The starting design is a helical minibinder of 67 residues, directed against a DUF1273 domain-containing protein from an Oscillospiraceae bacterium.

Target sequence: MVCTFFGHSNTPYTIKATLKTILIDLIENKKVNMFYVGNEGSFDRMARDLLKELKTTHRINYYVVLAYIPQKSDDNDYTDSIYFDELNSKPHRVRIVERNKLMINKSDVVVTYVTHITGGASEFKALAERKGKIVINVSKF

Starting binder sequence: NPESEIEREVAELERQYLEVFPDDPERFEEFKRQLREAESEEEREDLLMDFFDSFVIRAEAKAEAQQ

Structure prediction before any mutation:
């Protein structure tokens, strides 16, 4: 199975232990072996850090999915990153939205941190629910 | 002039938003209040991006429900 993530950009790092427990359950008991994660804000960073750690002890793969192709002057590490070619046909201003829609469509499970009904993370959680995906909201634990 | 450019972007977004959500102007007014209270240009850019992404998803969902 495949999993992706959406959370508020200011997600508190205090939930990291709970998120790790959820990820281990998904890997060991739900047979999730592929993860897509964004690169915006603290929830995405937390998920990426945990997946990098868990890859050393479990047979999983993960990708950081870029909304934009990195510029040559960028010195960030992209060795764990991919870009979906479907985005090339989309206007630049909607590429984060379209990247997120592709991540949902490619996934069976969506792990979220959503504490309020407004904003992007809440809307992507709602979209995943309308598409019949398994949604696990970390803020409920 | 960065301030007038942001004002033009927000005004255009308000027109688009109210065309799609004429019954919920309060959500756009709350967004404008958040922009006025923002302490940095980075915070204003983040607020604009987050609202725009939310608007695109909500607009698409509304269009799908009408089909």
């Amino acid at each position: 199975m495949v999993c992706t993530f959406f959370g508020h950009s200011n997600t508190p790092y205090t939930i990291k232990a709970t998120l790790k427990t959820i990820l281990i359950d998904l890997i060991e008991n739900k047979k999730v072996n592929m993860f897509y994660v964004g690169n915006e804000g603290s929830f995405d960073r937390m998920a990426r850090d945990l997946l990098k750690e868990l890859k050393t002890t479990h047979r999983i793969n993960y990708y950081v999915v870029l909304a934009y192709i990195p510029q040559k002057s960028d010195d960030n590490d992209y060795t764990d990153s991919i870009y979906f070619d479907e985005l090339n046909s989309k206007p630049h201003r909607v590429r984060i939205v379209e990247r997120n829609k592709l991540m949902i469509n490619k996934s069976d499970v969506v792990v979220t941190y959503v504490t309020h009904i407004t904003g992007g993370a809440s809307e992507f959680k709602a979209l995943a629910e309308r598409k019949g995906k398994i949604v696990i909201n970390v803020s409920k634990f | 002039n960065p301030e007038s450019e942001i004002e033009r972007e927000v005004a255009e977004l308000e027109r688009q938003y109210l065309e799609v959500f004429p019954d919920d102007p309060e959500r756009f007014e709350e967004f404008k209040r958040q922009l006025r209270e923002a302490e940095s240009e980075e915070e204003r850019e983040d607020l604009l991006m987050d609202f725009f992404d939310s608007f695109v998803i909500r607009a698409e969902a509304k269009a799908e429900a009408q089909q």

All structures and effects on binding described here come from computation, not from measurement.

The binder engages the target mainly through its third helix. Binder F52 rests against target R93 and V94, D53 and V56 meet V97, and I57 lies among V97, K101, E123 and F124. Binder D50 and S54 sit against the target's loop residue G119, and D50 also hydrogen-bonds to the backbone of G120.

Charged residues border this patch. Binder R27, from the second helix, forms a salt bridge with target E123, which R58 also touches. Binder E60 pairs with target K101 but lies near the like-charged E98.

## Variant 1: A61->Y

Replacing A61 with tyrosine lowers predicted affinity relative to the starting design. The alanine, on the third helix, only grazes target R130. With tyrosine the model finds no reliable binding arrangement, possibly because a large ring is hard to accommodate at this edge.

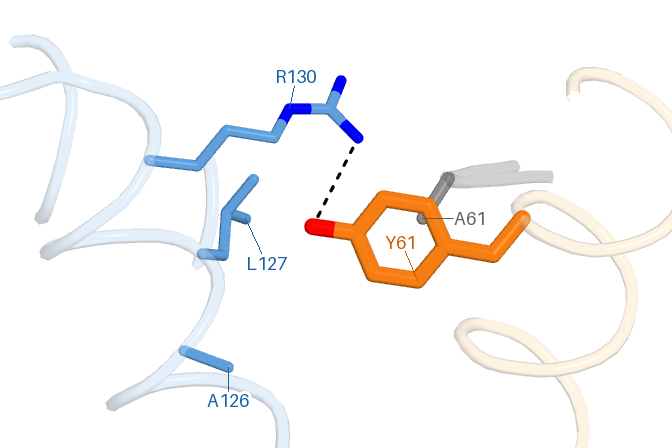
A61->Y near target A126, L127 and R130, with the old side chain in gray, the new one in orange and target residues in blue. Here and below, any dashes link polar atoms that lie close in one sampled model; only those that persist from model to model count as bonds in the text.

## Variant 2: A61->E

With A61->E, computed binding goes down. Glutamate could in principle turn the faint contact with target R130 into a salt bridge, but the binder's placement becomes uncertain. A nearby opposite charge does not appear sufficient to justify a longer side chain.

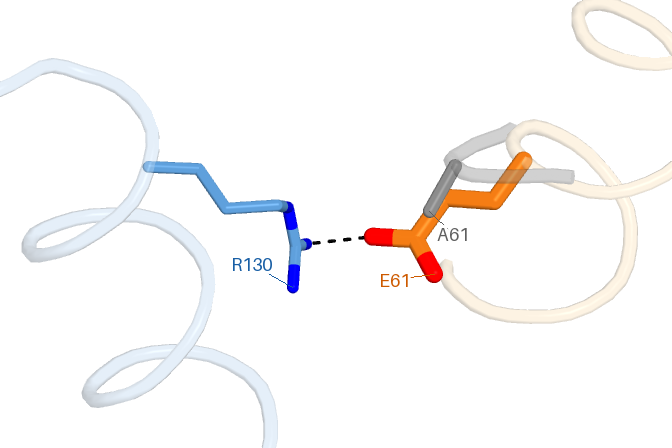
A61->E beside target R130.

## Variant 3: R58->H and E60->D

Together, R58->H and E60->D are predicted to destabilize the complex. Originally R58 touches target E123 and E60 pairs with K101, whereas the variant has no dependable pose. Both replacements are shorter, and histidine is mostly uncharged, so lost reach or charge may matter. Their separate effects are unknown.

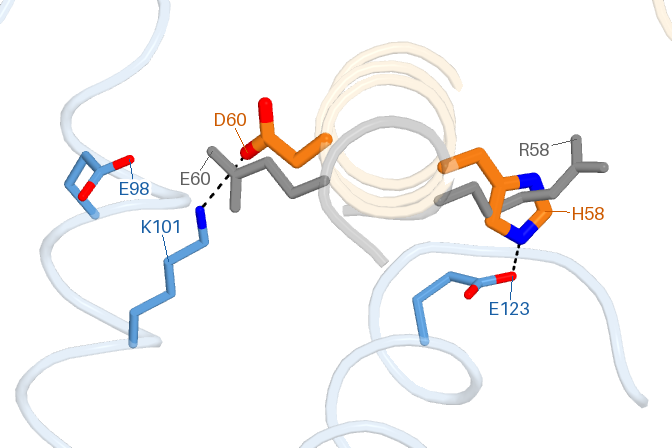
R58->H and E60->D with target E98, K101 and E123.

## Variant 4: I57->D

The I57->D variant is less likely to bind, by the model. Isoleucine contacts target V97, K101, E123 and F124, and no clear docking arrangement survives its replacement. Aspartate probably suffers from bringing a negative charge into a partly nonpolar site next to E123.

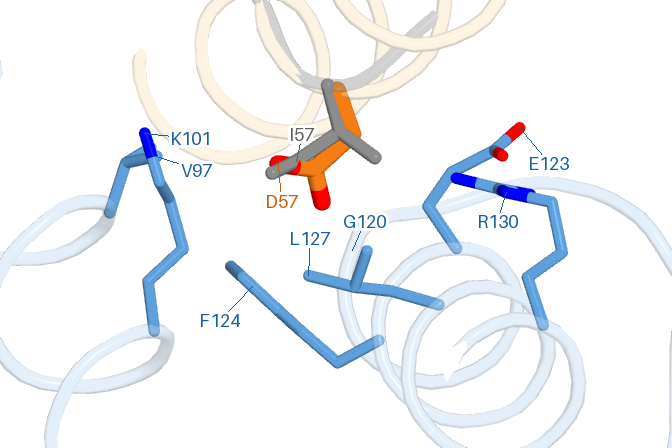
I57->D, overlaid on the earlier design's pose, among target V97, K101, E123, F124 and neighbors.

## Variant 5: A61->N

Asparagine in place of A61 is expected to reduce affinity. The marginal contact with target R130 again gives way to an uncertain pose. Aromatic, acidic and neutral polar replacements all fare worse, suggesting that alanine's small size or strong helix preference suits this position.

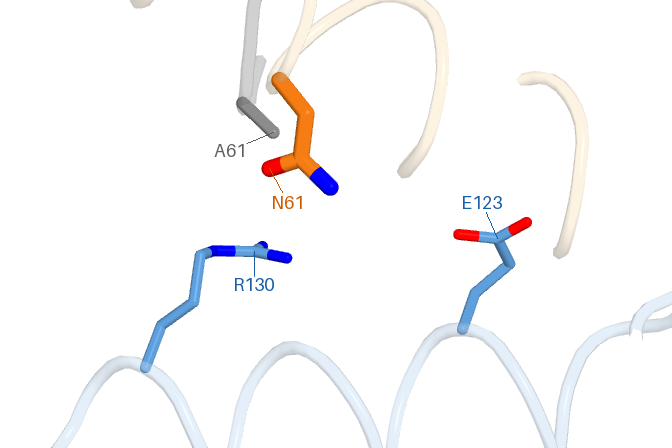
A61->N near target E123 and R130.

## Variant 6: D53->I

Predicted affinity is lower with D53->I. The aspartate lies against target V97, so a hydrophobic replacement looks chemically reasonable, yet the model cannot place the variant reliably. Isoleucine's branched shape may fit poorly, although the contacts do not establish a cause.

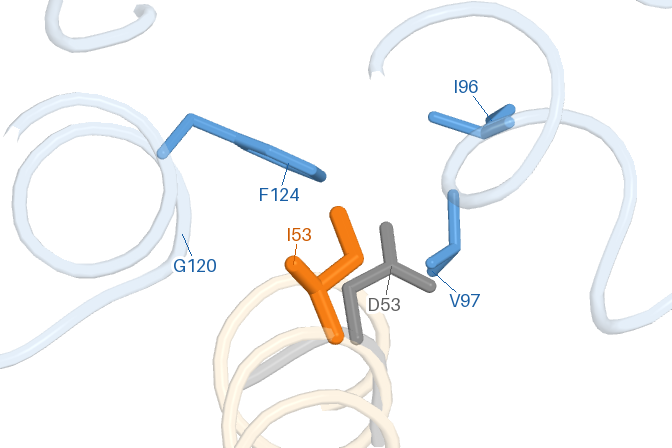
D53->I with target I96, V97, G120 and F124.

## Variant 7: M49->I

Computed binding goes down for M49->I. Methionine, on the third helix, just brushes target I96, and the isoleucine variant lacks a well-defined pose. Both residues are hydrophobic, so the loss may reflect exchanging a flexible chain for one that branches next to the backbone.

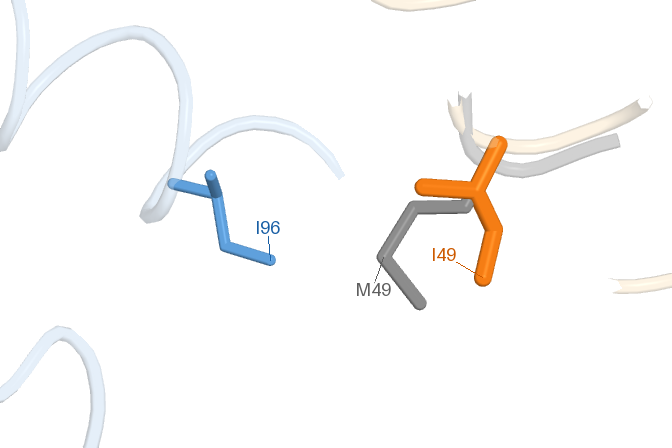
M49->I beside target I96.

## Variant 8: F52->W and S54->N

The combination of F52->W and S54->N is predicted to destabilize the complex. Before the change, F52 lies against target R93 and V94, and S54 against G119. Afterward, the pose is unresolved. Both side chains grow and could crowd the target's loops, but neither can be blamed individually.

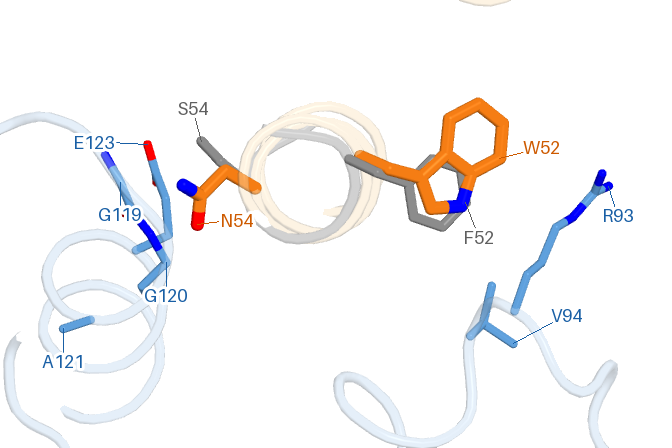
F52->W and S54->N, overlaid on the earlier design's pose, near target R93, V94, G119 and G120.

## Variant 9: S54->A

With S54->A, predicted affinity is much higher, and this variant becomes the current lead. Alanine keeps serine's contact with target G119. Because glycine has no side chain, the binder approaches the target's backbone closely here. A methyl group plausibly fits without the cost of burying a hydroxyl, and alanine also favors a helix.

In the new lead, binder M49 rests more fully on I96, I57 also reaches L127, and R58 forms a salt bridge with E123.

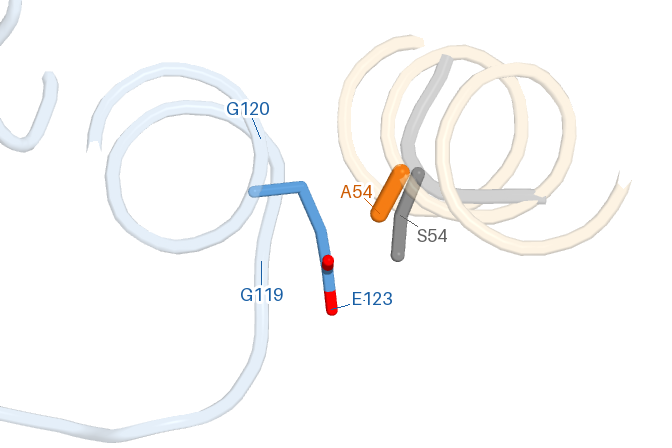
S54->A with target G119, G120 and E123.

## Variant 10: M49->Q and I57->L

Combining M49->Q with I57->L leaves computed binding about the same, and the current lead stays. Glutamine preserves the contact with target I96. Leucine keeps E123 and F124 but loses V97, K101 and L127, and the salt bridge from binder R58 to E123 disappears. These losses have no clear net cost, so the substitutions may offset each other.

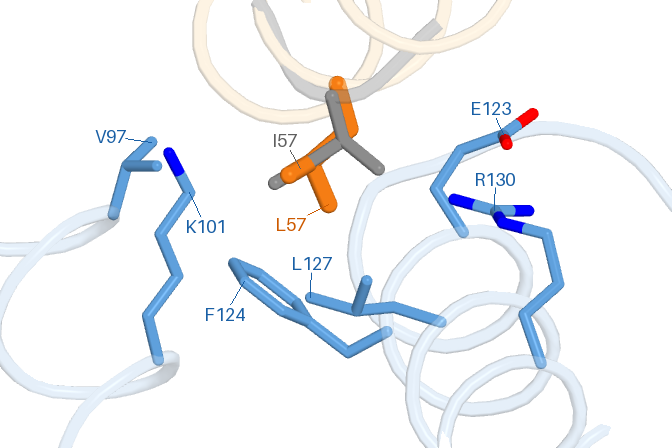
I57->L among target V97, K101, E123, F124, L127 and R130.

## Variant 11: E5->Q

Predicted affinity is essentially unchanged by E5->Q, which is not carried forward. Neither residue makes a lasting target contact from this position on the first helix, consistent with the charge being unimportant to the interface.

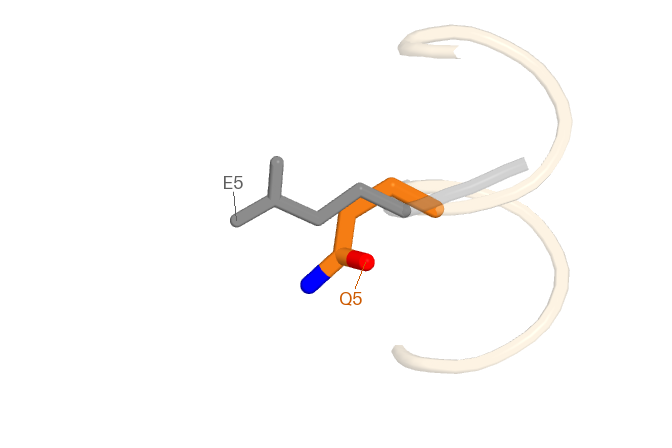
E5->Q, with no target residue close enough to be drawn.

## Variant 12: I57->L

On its own, I57->L is expected to reduce affinity. Leucine retains target V97, E123 and F124 but loses K101 and L127. The salt bridges from binder R27 and R58 to E123 are also lost. Leucine matches isoleucine in size, so its different branching probably alters how the helix settles. Variant 10 differs only by also carrying Q49 and holds level, which suggests that glutamine compensates.

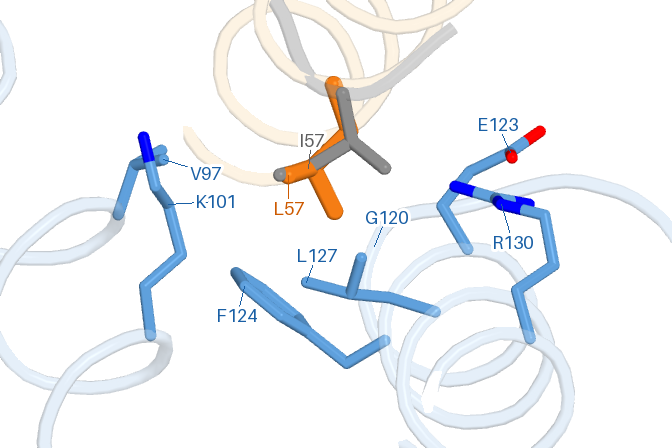
I57->L with target V97, K101, E123, F124, L127 and neighbors.

## Variant 13: F52->D and V56->A

With F52->D and V56->A, the binder is far less likely to bind, by the model. In the current lead, F52 covers target R93 and V94, and V56 meets V97. The variant has no trustworthy pose. Removing so much nonpolar surface is the likely cause, even though aspartate might attract R93, but each substitution's share is unknown.

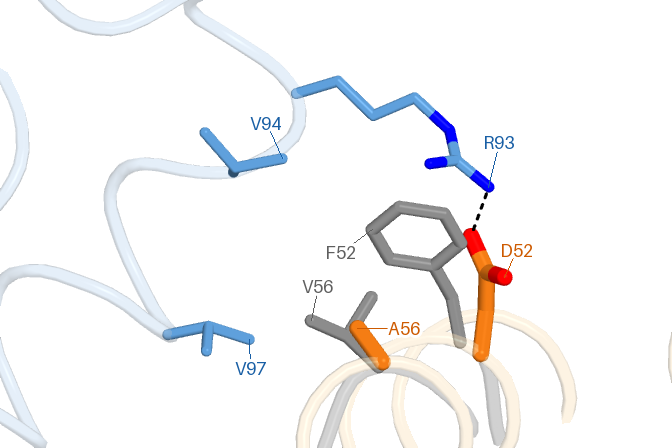
F52->D and V56->A with target R93, V94 and V97.

## Variant 14: R15->V and M49->Q

The pair R15->V and M49->Q is predicted to stabilize the complex, and both are carried into the new lead. Position 15, on the first helix, has no persistent target contact before or after. Q49 lies against target I96 as methionine did, offering a similarly unbranched chain with a polar tip.

The contacts do not explain the gain. The comparison of variants 10 and 12 points toward Q49, but an indirect contribution from V15 remains possible.

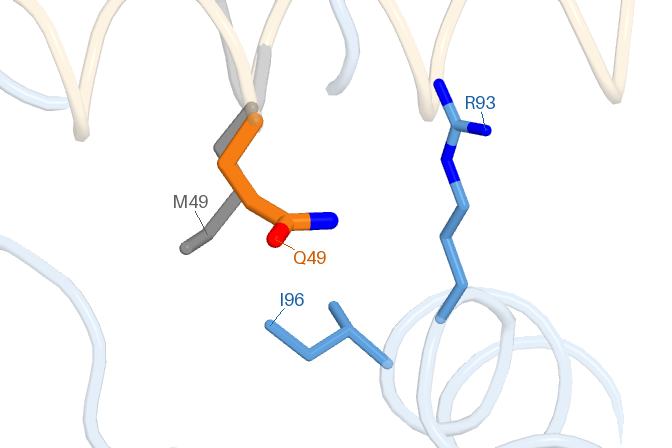
M49->Q near target R93 and I96.

## Variant 15: D24->E and E45->D

Computed binding stays about level with D24->E and E45->D, and neither is kept. Position 24 is in a binder loop and position 45 on the third helix. Both substitutions preserve charge, and neither site holds a target contact in either form.

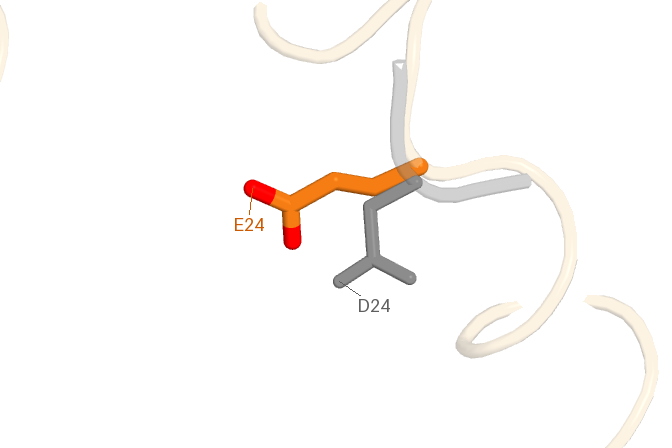
D24->E, with no target residue near enough to be shown.

## Variant 16: E3->L and I57->L

Predicted affinity is lower with E3->L and I57->L. Position 3, on the first helix, has no regular target contact with either residue. In the current lead, I57 touches target V97, E123 and F124, and leucine gives up V97. This resembles the earlier leucine results, although E3->L may also contribute.

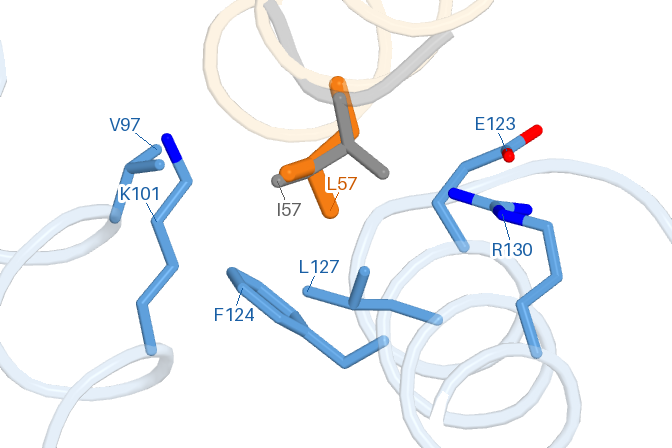
I57->L near target V97, E123, F124 and surrounding residues.

## Variant 17: I57->E

Computed binding goes down sharply with I57->E. Isoleucine's contacts with target V97, E123 and F124 give way to an indeterminate pose. As with aspartate, a carboxylate seems poorly suited to a site flanked by nonpolar side chains and the acidic E123.

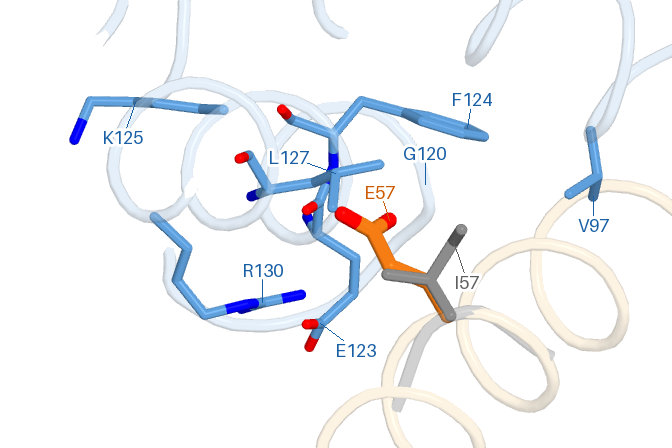
I57->E, overlaid on the earlier design's pose, among target V97, E123, F124 and neighbors.

## Variant 18: I57->Y

The I57->Y substitution is expected to reduce affinity greatly. Tyrosine could offer aromatic contact with target F124, but the model finds no convincing pose to replace isoleucine's fit against V97, E123 and F124. The ring is probably too bulky, in keeping with a site that selects for shape as well as nonpolar character.

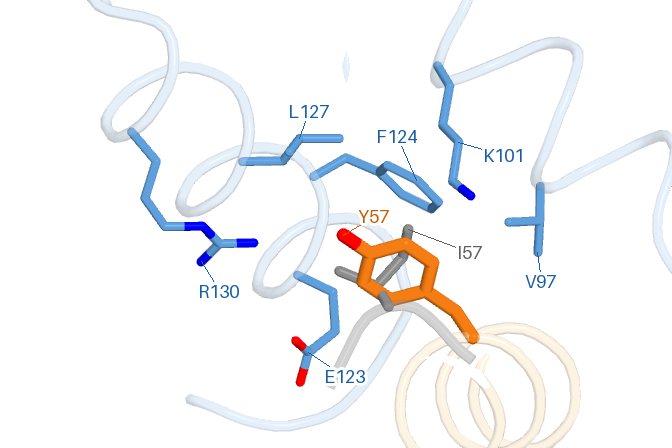
I57->Y with target V97, K101, E123, F124, L127 and R130.

## The final design

The best design is variant 14, which carries R15->V, M49->Q and S54->A. Its predicted affinity is much higher than that of the starting design, and its interface is modelled with confidence.

Final binder sequence: NPESEIEREVAELEVQYLEVFPDDPERFEEFKRQLREAESEEEREDLLQDFFDAFVIRAEAKAEAQQ

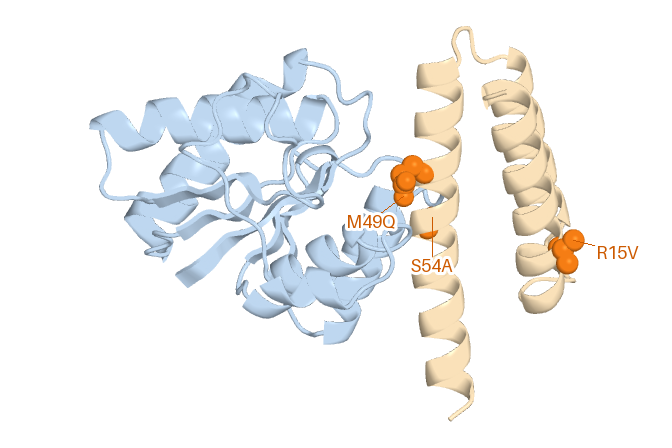
The final complex, with the target in pale blue, the binder in pale orange and side chains that differ from the start as orange spheres.

## What the target wants from a binder

The predictions favor a helix laid across target R93, V94, I96, V97, G119, E123 and F124. The clearest preferences are a small, nonpolar alanine at binder position 54, against G119, and isoleucine at 57, against V97, E123 and F124. F52 and V56 supply further nonpolar contact, although they are varied only in combinations. At 49, beside I96, an unbranched side chain appears suitable, with glutamine probably preferable to methionine.

The favored design also retains its polar contacts. Binder D50 hydrogen-bonds to the backbone of target G120, and D53 rests on V97. R27, which also touches T118, and R58 form salt bridges with E123, while E60 pairs with K101.

The predictions argue against acidic, aromatic or differently branched residues at 57, isoleucine at 49 or 53, and larger residues at 61. They also disfavor shrinking 52 and 56 together, enlarging 52 and 54 together, or shortening 58 and 60 together. Conservative substitutions away from the interface make little predicted difference.